Side-chain changes in a nanobody against a lasso peptide biosynthesis B2 protein

A surface rich in leucine, phenylalanine, methionine and proline offers a binder few charges to pair with. Such a site, on the lasso peptide biosynthesis B2 protein from Chloroflexota, posed the problem of covering an uneven, greasy surface without crowding it or stranding polar groups away from water. The binder was a nanobody of 122 residues.

Target sequence, possibly a single domain: MSTADGAASGRPARAFRHGQTILHSLLHPAHRRLLRQTIALSARLPALFDLPLPEMMARLTPTQTDLPLPPDDIRRLADAVAAWHFWSPLGICLRRSLLRYVLLRRAGLPVQIVFGARLKTPTEGGGLGGHAWLVLQGQPYHEDPANYTAFVEMYRYPPDPKCAA

Starting nanobody: QVQLQESGGGSVQPGGSLTLSCAASGYTDGADIIGWFRQAPGKENEGVAAIVVRSGRTTYADSVKGRFTISRDNAKDTVYLRMNSLKPEDTAIYYCASGTLLALFLSEGGYWGQGTQVTVSS

The two are predicted to dock like this:
């Protein structure tokens, strides 16, 4: 226990937990339907980026709250599907945030998604980098501060968190 | 397809000012963010400033905060970098670059201009 090596090897543990989440969802009828829906959503995401951003977000935003699951379960499922869909042309952080966004709004949480940009460091090759994260009640939602403090907000949806799209 | 053309570079004395311009063509409504970058001899590319097209929000590298101002003329699709209190260390080729949400998240580069030289001579 005196070594941090166990904590530092968290990648295999995360992959294992994602696999358990998917297997559990396949074996449980209600969760199986949600898993299928989430996989289908993940597959649809790249094509939606042909749309102007406000139109894309309006199409993604649910009009009804029909998913009575705990937010932690929803995050685990969204994260597992994002990780599983590793061949997507979209980066994992964007896929994760969009899947969380859609499913949490279906569960009735008035989250907003924020898209940000930052200046990359010279060792990163320069240029611009993007990231997306969720906000609930004005605060980043289950997001490490290192993932958003260096970013300038580029766009946010919905503008009023209480509005359905 | 997108062409970015930088202008306004030149030589100035330390403490002087220059304003760089970046004009876009062939890409009128697709950019979500536009930025200025610079590369000094023997150094890697460094981000200088960026402006969000939709909101006008800006961000700056720490080395230029308080001295440089990025702005955009919405009517002309032109972005400016006003550089004040210039130092010899600001000497570099300055590049304008643009990106969309897609380019930022798909690990593909945005569009870059050809660069304009800024020289601050002591």
């Amino acid at each position: 226990m005196s070594t941090a090596d166990g904590a530092a090897s968290g990648r295999p543990a995360r992959a294992f937990r994602h696999g358990q989440t998917i297997l559990h969802s396949l074996l449980h009828p209600a969760h199986r339907r949600l898993l299928r829906q989430t996989i289908a959503l993940s597959a649809r995401l790249p094509a939606l980026f042909d749309l102007p951003l406000p139109e894309m977000m309006a199409r993604l935003t649910p009009t009804q709250t029909d998913l009575p699951l705990p937010p932690d379960d929803i995050r685990r499922l969204a994260d597992a599907v994002a990780a599983w869909h590793f061949w997507s042309p979209l980066g994992i952080c964007l896929r994760r945030s969009l899947l969380r966004y859609v499913l949490l709004r279906r569960a009735g949480l008035p989250v907003q998604i924020v898209f940000g940009a930052r200046l990359k460091t010279p060792t990163e090759g320069g240029g611009l980098g993007g990231h997306a994260w969720l906000v609930l009640q004005g605060q980043p939602y289950h997001e490490d501060p290192a993932n958003y403090t260096a970013f300038v907000e580029m766009y946010r949806y919905p503008p009023d968190p209480k509005c359905a799209a | 397809q997108v062409q970015l053309q930088e202008s306004g570079g030149g030589s100035v004395q330390p403490g002087g000012s220059l304003t760089l311009s970046c004009a876009a063509s062939g890409y009128t409504d697709g950019a979500d963010i536009i930025g200025w970058f610079r590369q000094a001899p023997g150094k890697e590319n460094e981000g200088v400033a960026a402006i969000v097209v939709r909101s006008g929000r800006t961000t700056y590298a720490d080395s230029v905060k308080g001295r440089f101002t990025i702005s955009r003329d919405n009517a002309k699709d032109t972005v400016y970098l006003r550089m004040n209190s210039l130092k010899p260390e600001d000497t570099a080729i300055y590049y304008c670059a643009s990106g969309t949400l897609l380019a930022l998240f798909l690990s593909e580069g945005g569009y870059w201009g050809q660069g304009t030289q800024v020289t601050v001579s002591s």

Residues are numbered sequentially along each chain, not by an antibody convention. All structures and binding changes described here were computed for each variant, not measured.

Mutant 1. Binder Ile33 in CDR1 was changed to Asp, and Thr58 in CDR2 to Arg. The isoleucine had rested on target Leu128, while the threonine only grazed target Val152. Predicted recognition of the target was poorer, and the starting design was kept. No reliable pose emerged, so new contacts could not be assigned. A carboxylate beside a leucine may have been costly, but its effect could not be separated from that of the arginine.

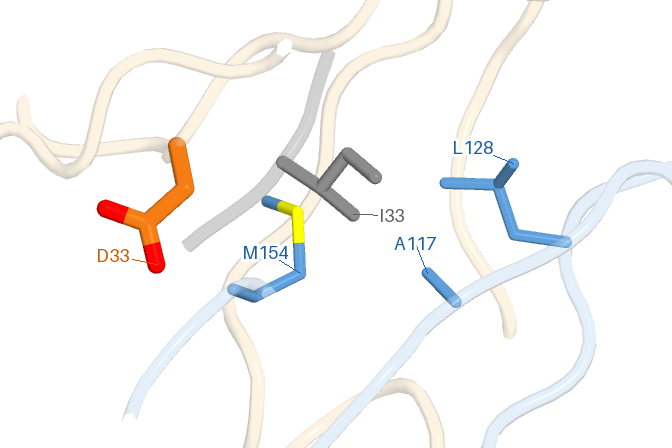
Ile33 to Asp near target Ala117, Leu128 and Met154, with the old side chain gray, the new one orange and target residues blue. Here and below, any dashes link polar atoms that lie close in one sampled model; only those that persist from model to model count as bonds in the text.

Mutant 2. Ala31 in CDR1 was changed to Asn, and Val52 in CDR2 to Tyr. The alanine had no consistent partner, and the valine lay against target Val152 and Met154. Versus the starting design, this variant was predicted to be the stronger binder, and both changes were carried forward. Asn31 met target Pro52, while Tyr52 spanned target Met154 and Tyr155. Nearby, binder Ala50 reached target Leu128, Arg54 reached target Pro54, and Ser55 formed a hydrogen bond to the target Met154 backbone, although Arg57 lost its salt bridge to target Glu153. The broad ring may have seated CDR2 more snugly, but neither change was tested alone.

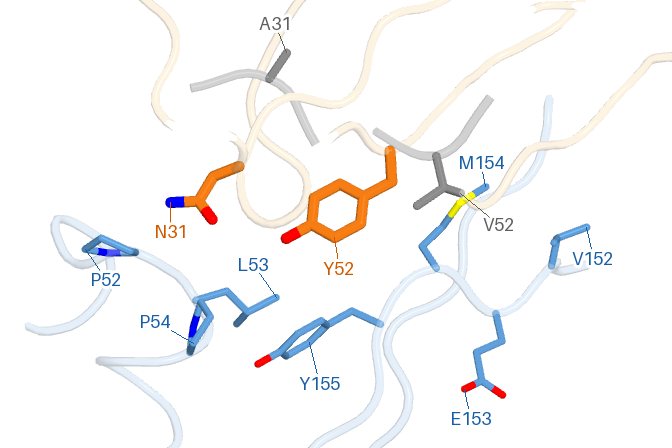
Val52 to Tyr and Ala31 to Asn, with target Pro52, Pro54, Met154 and Tyr155.

Mutant 3. Ser107 in CDR3, which lightly brushed target Pro89, was changed to Met. In the presence of methionine, modelled binding appeared greatly diminished, and mutant 2 remained the best design so far. Met107 found no lasting partner, and contacts were lost between binder Asn31 and target Pro52 and between binder Leu104 and target Gly130. The longer side chain may have disturbed the loop while burying nothing in return.

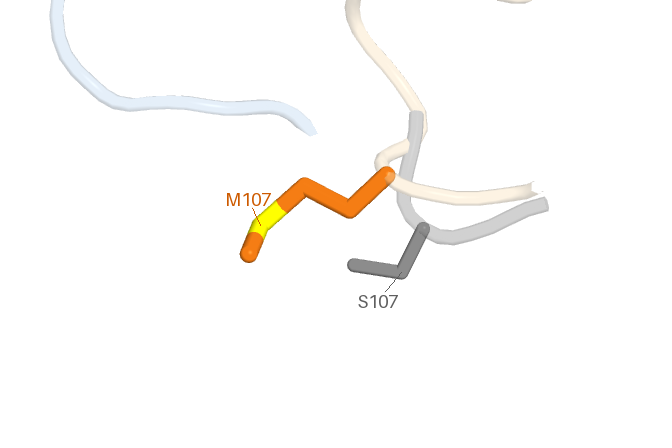
Ser107 to Met, with no target residue near enough to be shown.

Mutant 4. Thr59 in CDR2, which lay against target Leu119, Val152 and Met154, was changed to Ile. Predicted recognition was much better, and this became the best design so far. Ile59 kept those partners and added target Ala117 and Arg118, while binder Leu101 gained target Leu53. Isoleucine retains the branching of threonine but replaces its hydroxyl with hydrocarbon, which probably suited this nonpolar face of the target's strands. The gain came despite the loss of the Asn31 contact and of a backbone hydrogen bond between binder Phe105 and target Gly91.

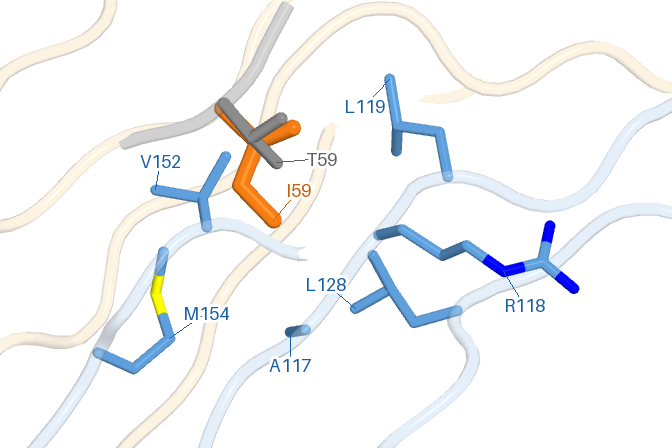
Thr59 to Ile, with target Ala117, Arg118, Leu119, Val152 and Met154.

Mutant 5. Arg57 in CDR2 was changed to Tyr. The arginine had hydrogen-bonded to the backbone of target Glu153 and leaned on target Met154. Versus the best design so far, the variant was predicted to be a far weaker binder, and it was set aside. Tyr57 touched both residues but lacked the hydrogen bond. Either that loss or the fit of a rigid ring could have been responsible, and this mutant alone could not distinguish them.

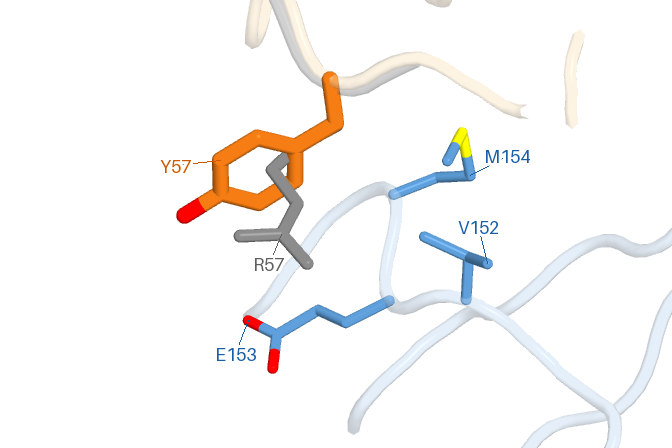
Arg57 to Tyr, with target Val152, Glu153 and Met154.

Mutant 6. In CDR2, Tyr52 was changed to Phe and Arg54 to Ser. The tyrosine had covered target Met154 and Tyr155, and the arginine had touched target Pro54. With these changes, computed binding appeared diminished, and neither was kept. Phe52 held the same partners, but Ser54 made no persistent contact, and binder Leu101 parted from target Leu53. The missing hydroxyl, the shortened side chain at 54, or both could have contributed.

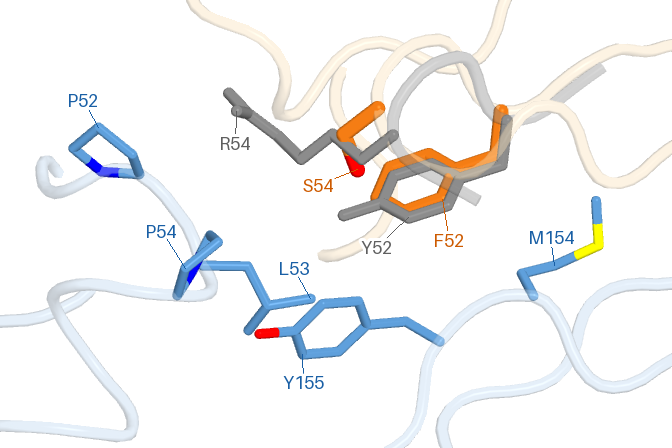
Tyr52 to Phe and Arg54 to Ser, with target Pro54, Met154 and Tyr155.

Mutant 7. Thr58, at the fringe of target Val152 and Met154, was changed to Ala. Predicted recognition was intact, and mutant 4 stayed in place. Alanine made the same glancing contacts, suggesting that the threonine's hydroxyl and branching contributed little.

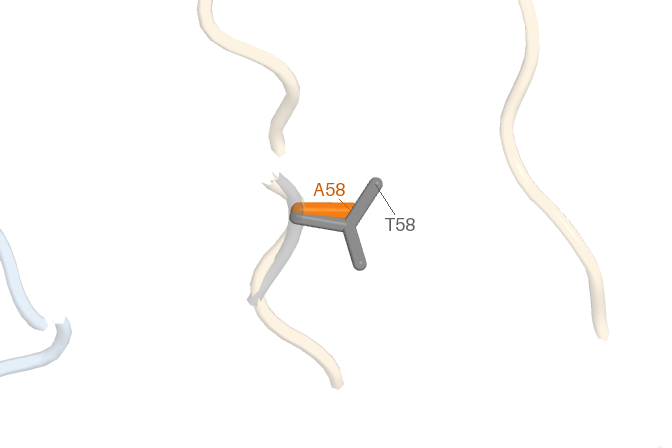
Thr58 to Ala, with no target residue within drawing distance.

Mutant 8. Asp32 in CDR1 was changed to Tyr, and Phe105 in CDR3 to Leu. The aspartate had no regular partner, whereas the phenylalanine nestled among target Cys93, Leu94, Phe115, Gly130, His131 and Ala132. The variant was predicted to bind about as well as the best design so far and was not adopted. Tyr32 stayed clear of the target. Leu105 gave up Cys93 and Ala132 but kept the rest, while binder Asn31 gained target Pro54 and several CDR2 contacts lapsed. A smaller hydrophobic group apparently sufficed in this pocket, at least alongside Tyr32.

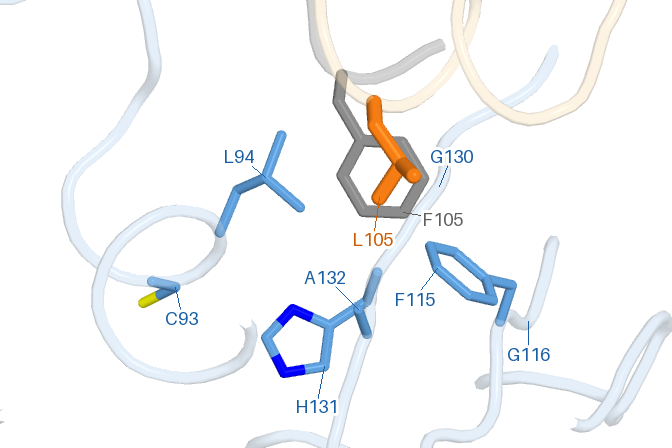
Phe105 to Leu, with target Cys93, Leu94, Phe115, Gly130, His131 and Ala132.

Mutant 9. Tyr52, lying across target Met154 and Tyr155, was changed to Thr, and Thr58, just touching target Val152 and Met154, to Ser. Modelled binding appeared sharply diminished, and the pair was discarded. Thr52 reached only Met154, and Ser58 had no stable contact. Binder Arg54 left target Pro54, and Ser55 lost its hydrogen bond. Since alanine had been tolerated at 58, removal of the ring at 52 was the likelier cause.

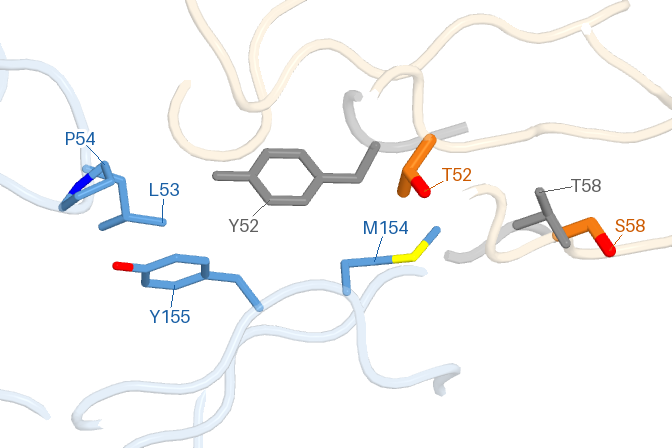
Tyr52 to Thr and Thr58 to Ser, with target Leu53, Pro54, Met154 and Tyr155.

Mutant 10. Ser55 in CDR2, hydrogen-bonded to the backbone of target Met154, was changed to Asn. Predicted recognition was essentially unchanged, so serine was retained. Asn55 also bonded to that backbone, suggesting that either small polar side chain could do the job.

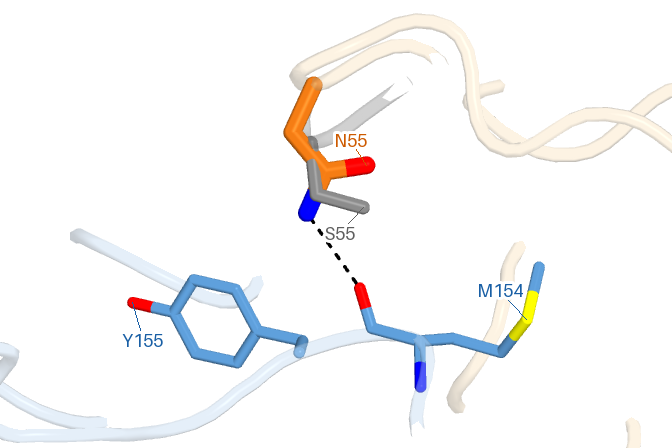
Ser55 to Asn, with target Met154 and Tyr155.

Mutant 11. Tyr52 was changed to Leu and Arg57 to His. Both had touched target Met154, with the tyrosine also meeting target Tyr155 and the arginine bonding to the target Glu153 backbone. Versus the best design so far, this variant was expected to be much the weaker binder, and it was dropped. The nanobody shifted on the target. Leu52 kept only Met154, His57 merely skimmed target Val152 and Glu153, and binder Ala50, Arg54 and Ser55 lost contacts. Either change could have unseated CDR2.

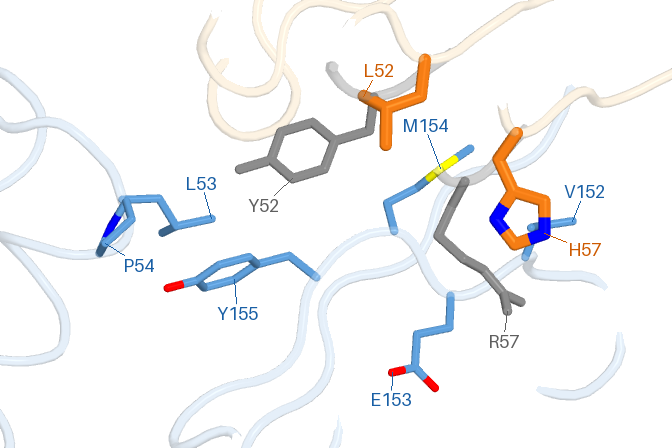
Tyr52 to Leu and Arg57 to His, with target Val152, Glu153, Met154 and Tyr155.

Mutant 12. Tyr52 and Arg54 were both changed to Ile. The former had contacted target Met154 and Tyr155, the latter target Pro54. In their new form, computed binding appeared greatly diminished, and mutant 4 was retained. The pose again moved, with Ile52 against target Val152 and Met154 and Ile54 scarcely reaching Met154. The Ser55 hydrogen bond disappeared, as did the contact of binder framework Glu44 with target Pro122. Hydrophobic character alone apparently could not replace the shape and reach of the original pair.

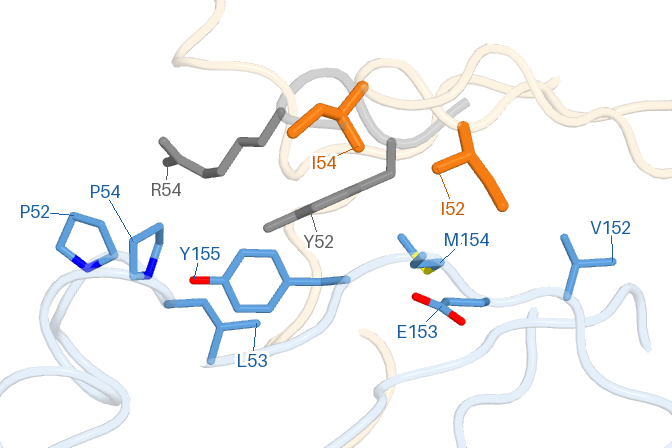
Tyr52 to Ile and Arg54 to Ile, with target Pro54, Val152, Met154 and Tyr155.

Mutant 13. Thr58 was changed to Pro, and Leu101 in CDR3 to His. The threonine had only brushed target Val152 and Met154, while the leucine sat among target Leu53, Phe115 and Met154. Predicted recognition was much poorer, and neither change survived. In a shifted pose, Pro58 had no firm contact. His101 lay against target Phe49 and Leu53 and bonded to the Phe49 backbone, but had left Phe115 and Met154. A polar ring may have suited this greasy recess badly, although proline could also have distorted the CDR2 backbone.

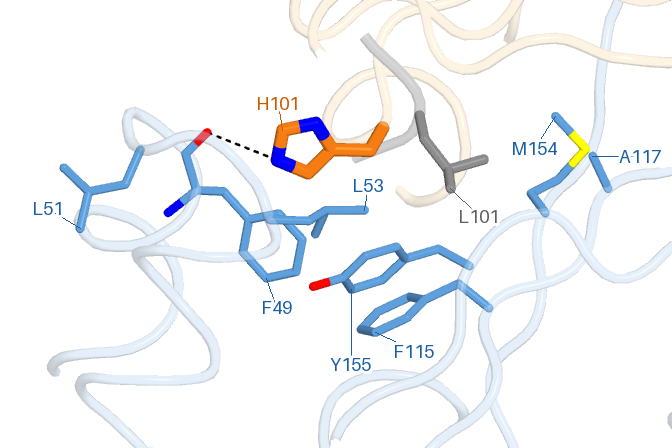
Leu101 to His, with target Phe49, Leu53, Phe115 and Met154.

Mutant 14. Arg57, with its bond to the target Glu153 backbone and its contact with target Met154, was changed to Ala. Versus the best design so far, the variant was predicted to be an equally good binder, and it did not replace it. Ala57 still touched Met154 but made no hydrogen bond. That bond therefore seemed dispensable, and the result for mutant 5 more probably reflected a poor fit of the tyrosine ring.

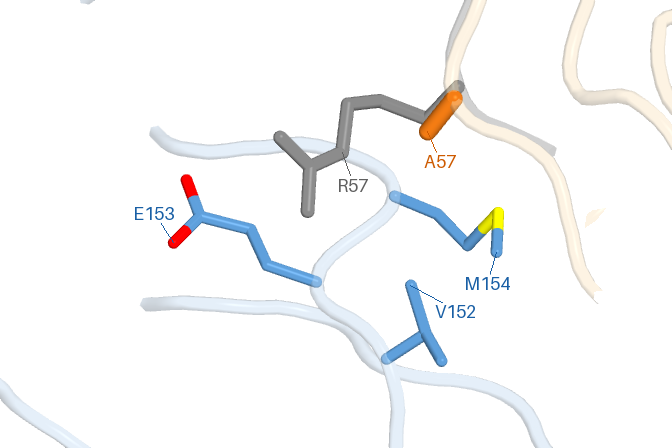
Arg57 to Ala, with target Val152, Glu153 and Met154.

Mutant 15. Tyr52, resting on target Met154 and Tyr155, was changed to Phe, this time alone. Modelled binding appeared diminished, and tyrosine was kept. Phe52 had the same partners, but binder Leu101 again lost target Leu53. Binder Arg54 gained target Tyr155, and Phe105 recovered its backbone bond to target Gly91. Removing the hydroxyl was thus enough to give a decline like that of mutant 6, although the contacts did not reveal its role.

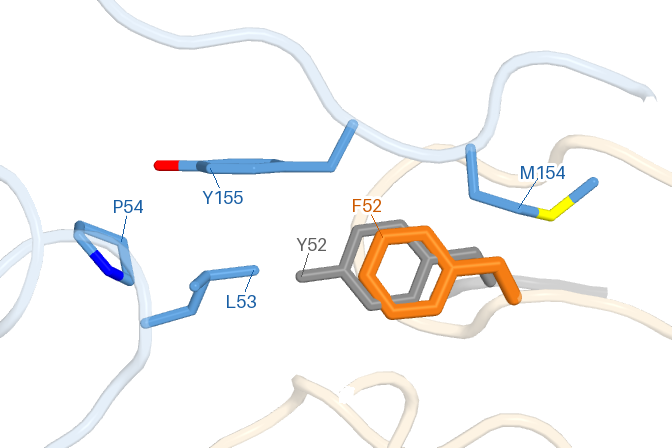
Tyr52 to Phe, with target Leu53, Pro54, Met154 and Tyr155.

Mutant 16. Ser55 and Arg57 were both changed to Tyr. They had hydrogen-bonded to the target backbone at Met154 and Glu153, respectively. Predicted recognition was far poorer, and the changes were not carried forward. Tyr55 lay on target Tyr155 and Tyr57 on target Met154, but both bonds were gone and binder Arg54 lost target Pro54. Tyr57 alone had already brought a large predicted loss, so the effect of Tyr55 remained uncertain.

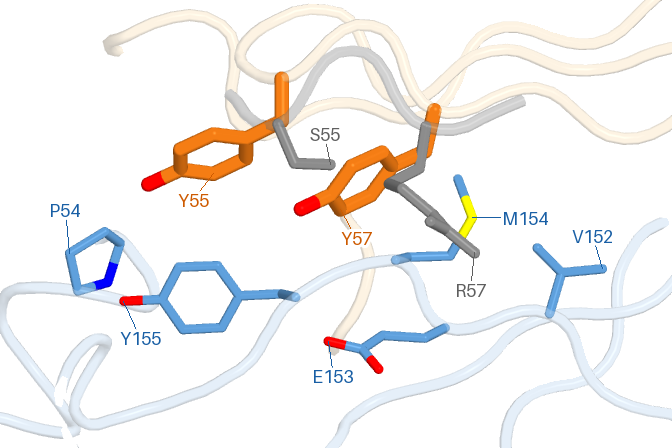
Arg57 to Tyr and Ser55 to Tyr, with target Glu153, Met154 and Tyr155.

Mutant 17. Ile59 was changed back to Thr, and Leu104 in CDR3 to Ile. Ile59 had covered target Ala117, Arg118, Leu119, Val152 and Met154, while Leu104 ran along target Leu128, Gly129 and Gly130. The variant was predicted to be a far weaker binder than the best design so far and was set aside. Thr59 traded its former partners for target Glu153, bonding to its backbone, and Ile104 lost Gly130. In light of mutant 4, the lost nonpolar contact at 59 probably explained much of the decline, though Ile104 may have added to it.

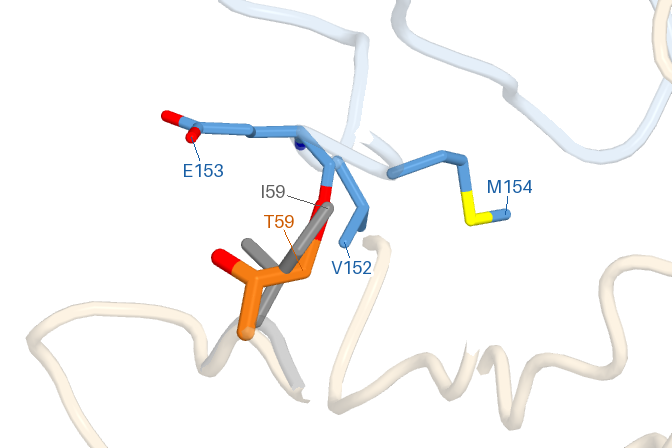
Ile59 to Thr, with the earlier binder superimposed on the new pose beside target Val152, Glu153 and Met154.

The best design overall was mutant 4, carrying Ala31 to Asn, Val52 to Tyr and Thr59 to Ile. It was predicted to bind far better than the starting nanobody, with moderate confidence in the modelled interface.

Final nanobody: QVQLQESGGGSVQPGGSLTLSCAASGYTDGNDIIGWFRQAPGKENEGVAAIYVRSGRTIYADSVKGRFTISRDNAKDTVYLRMNSLKPEDTAIYYCASGTLLALFLSEGGYWGQGTQVTVSS

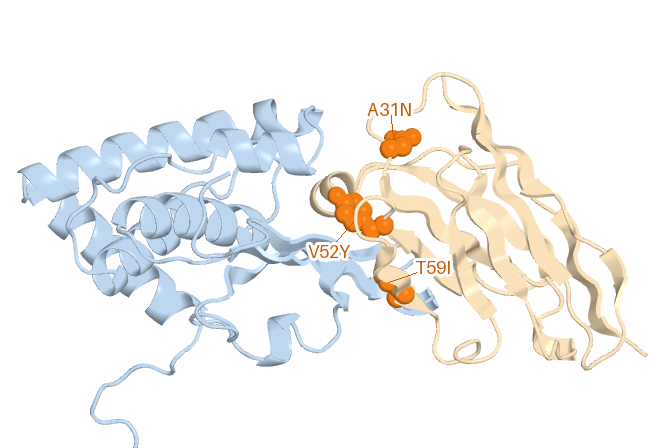
The final complex, with the target pale blue, the binder pale orange and side chains that differ from the start shown as orange spheres.

The predictions favored a binder that covered the target's strands around Met154 with well-fitted, largely nonpolar side chains. The clearest preferences were for isoleucine at binder position 59, against target Ala117, Leu119, Val152 and Met154, and for tyrosine at 52, across target Met154 and Tyr155. Even phenylalanine fell short at 52. Position 55 accepted serine or asparagine for bonding to the target backbone, and positions 57 and 58 each tolerated alanine.

The rest of the modelled interface came mainly from binder Leu101, Leu102, Leu104, Phe105 and Leu106 in CDR3, on the hydrophobic surface running from target Phe49 and Leu53 to Leu94, Phe115 and Leu128, with binder Ile33 also on Leu128. Their individual needs were less well established, though leucine at 105 was tolerated in a paired change. The predictions argued against tyrosine at 57, methionine at 107 and a return to threonine at 59. On the weaker evidence of paired changes, they also disfavored nonaromatic residues at 52 and polar or charged groups at 33 and 101.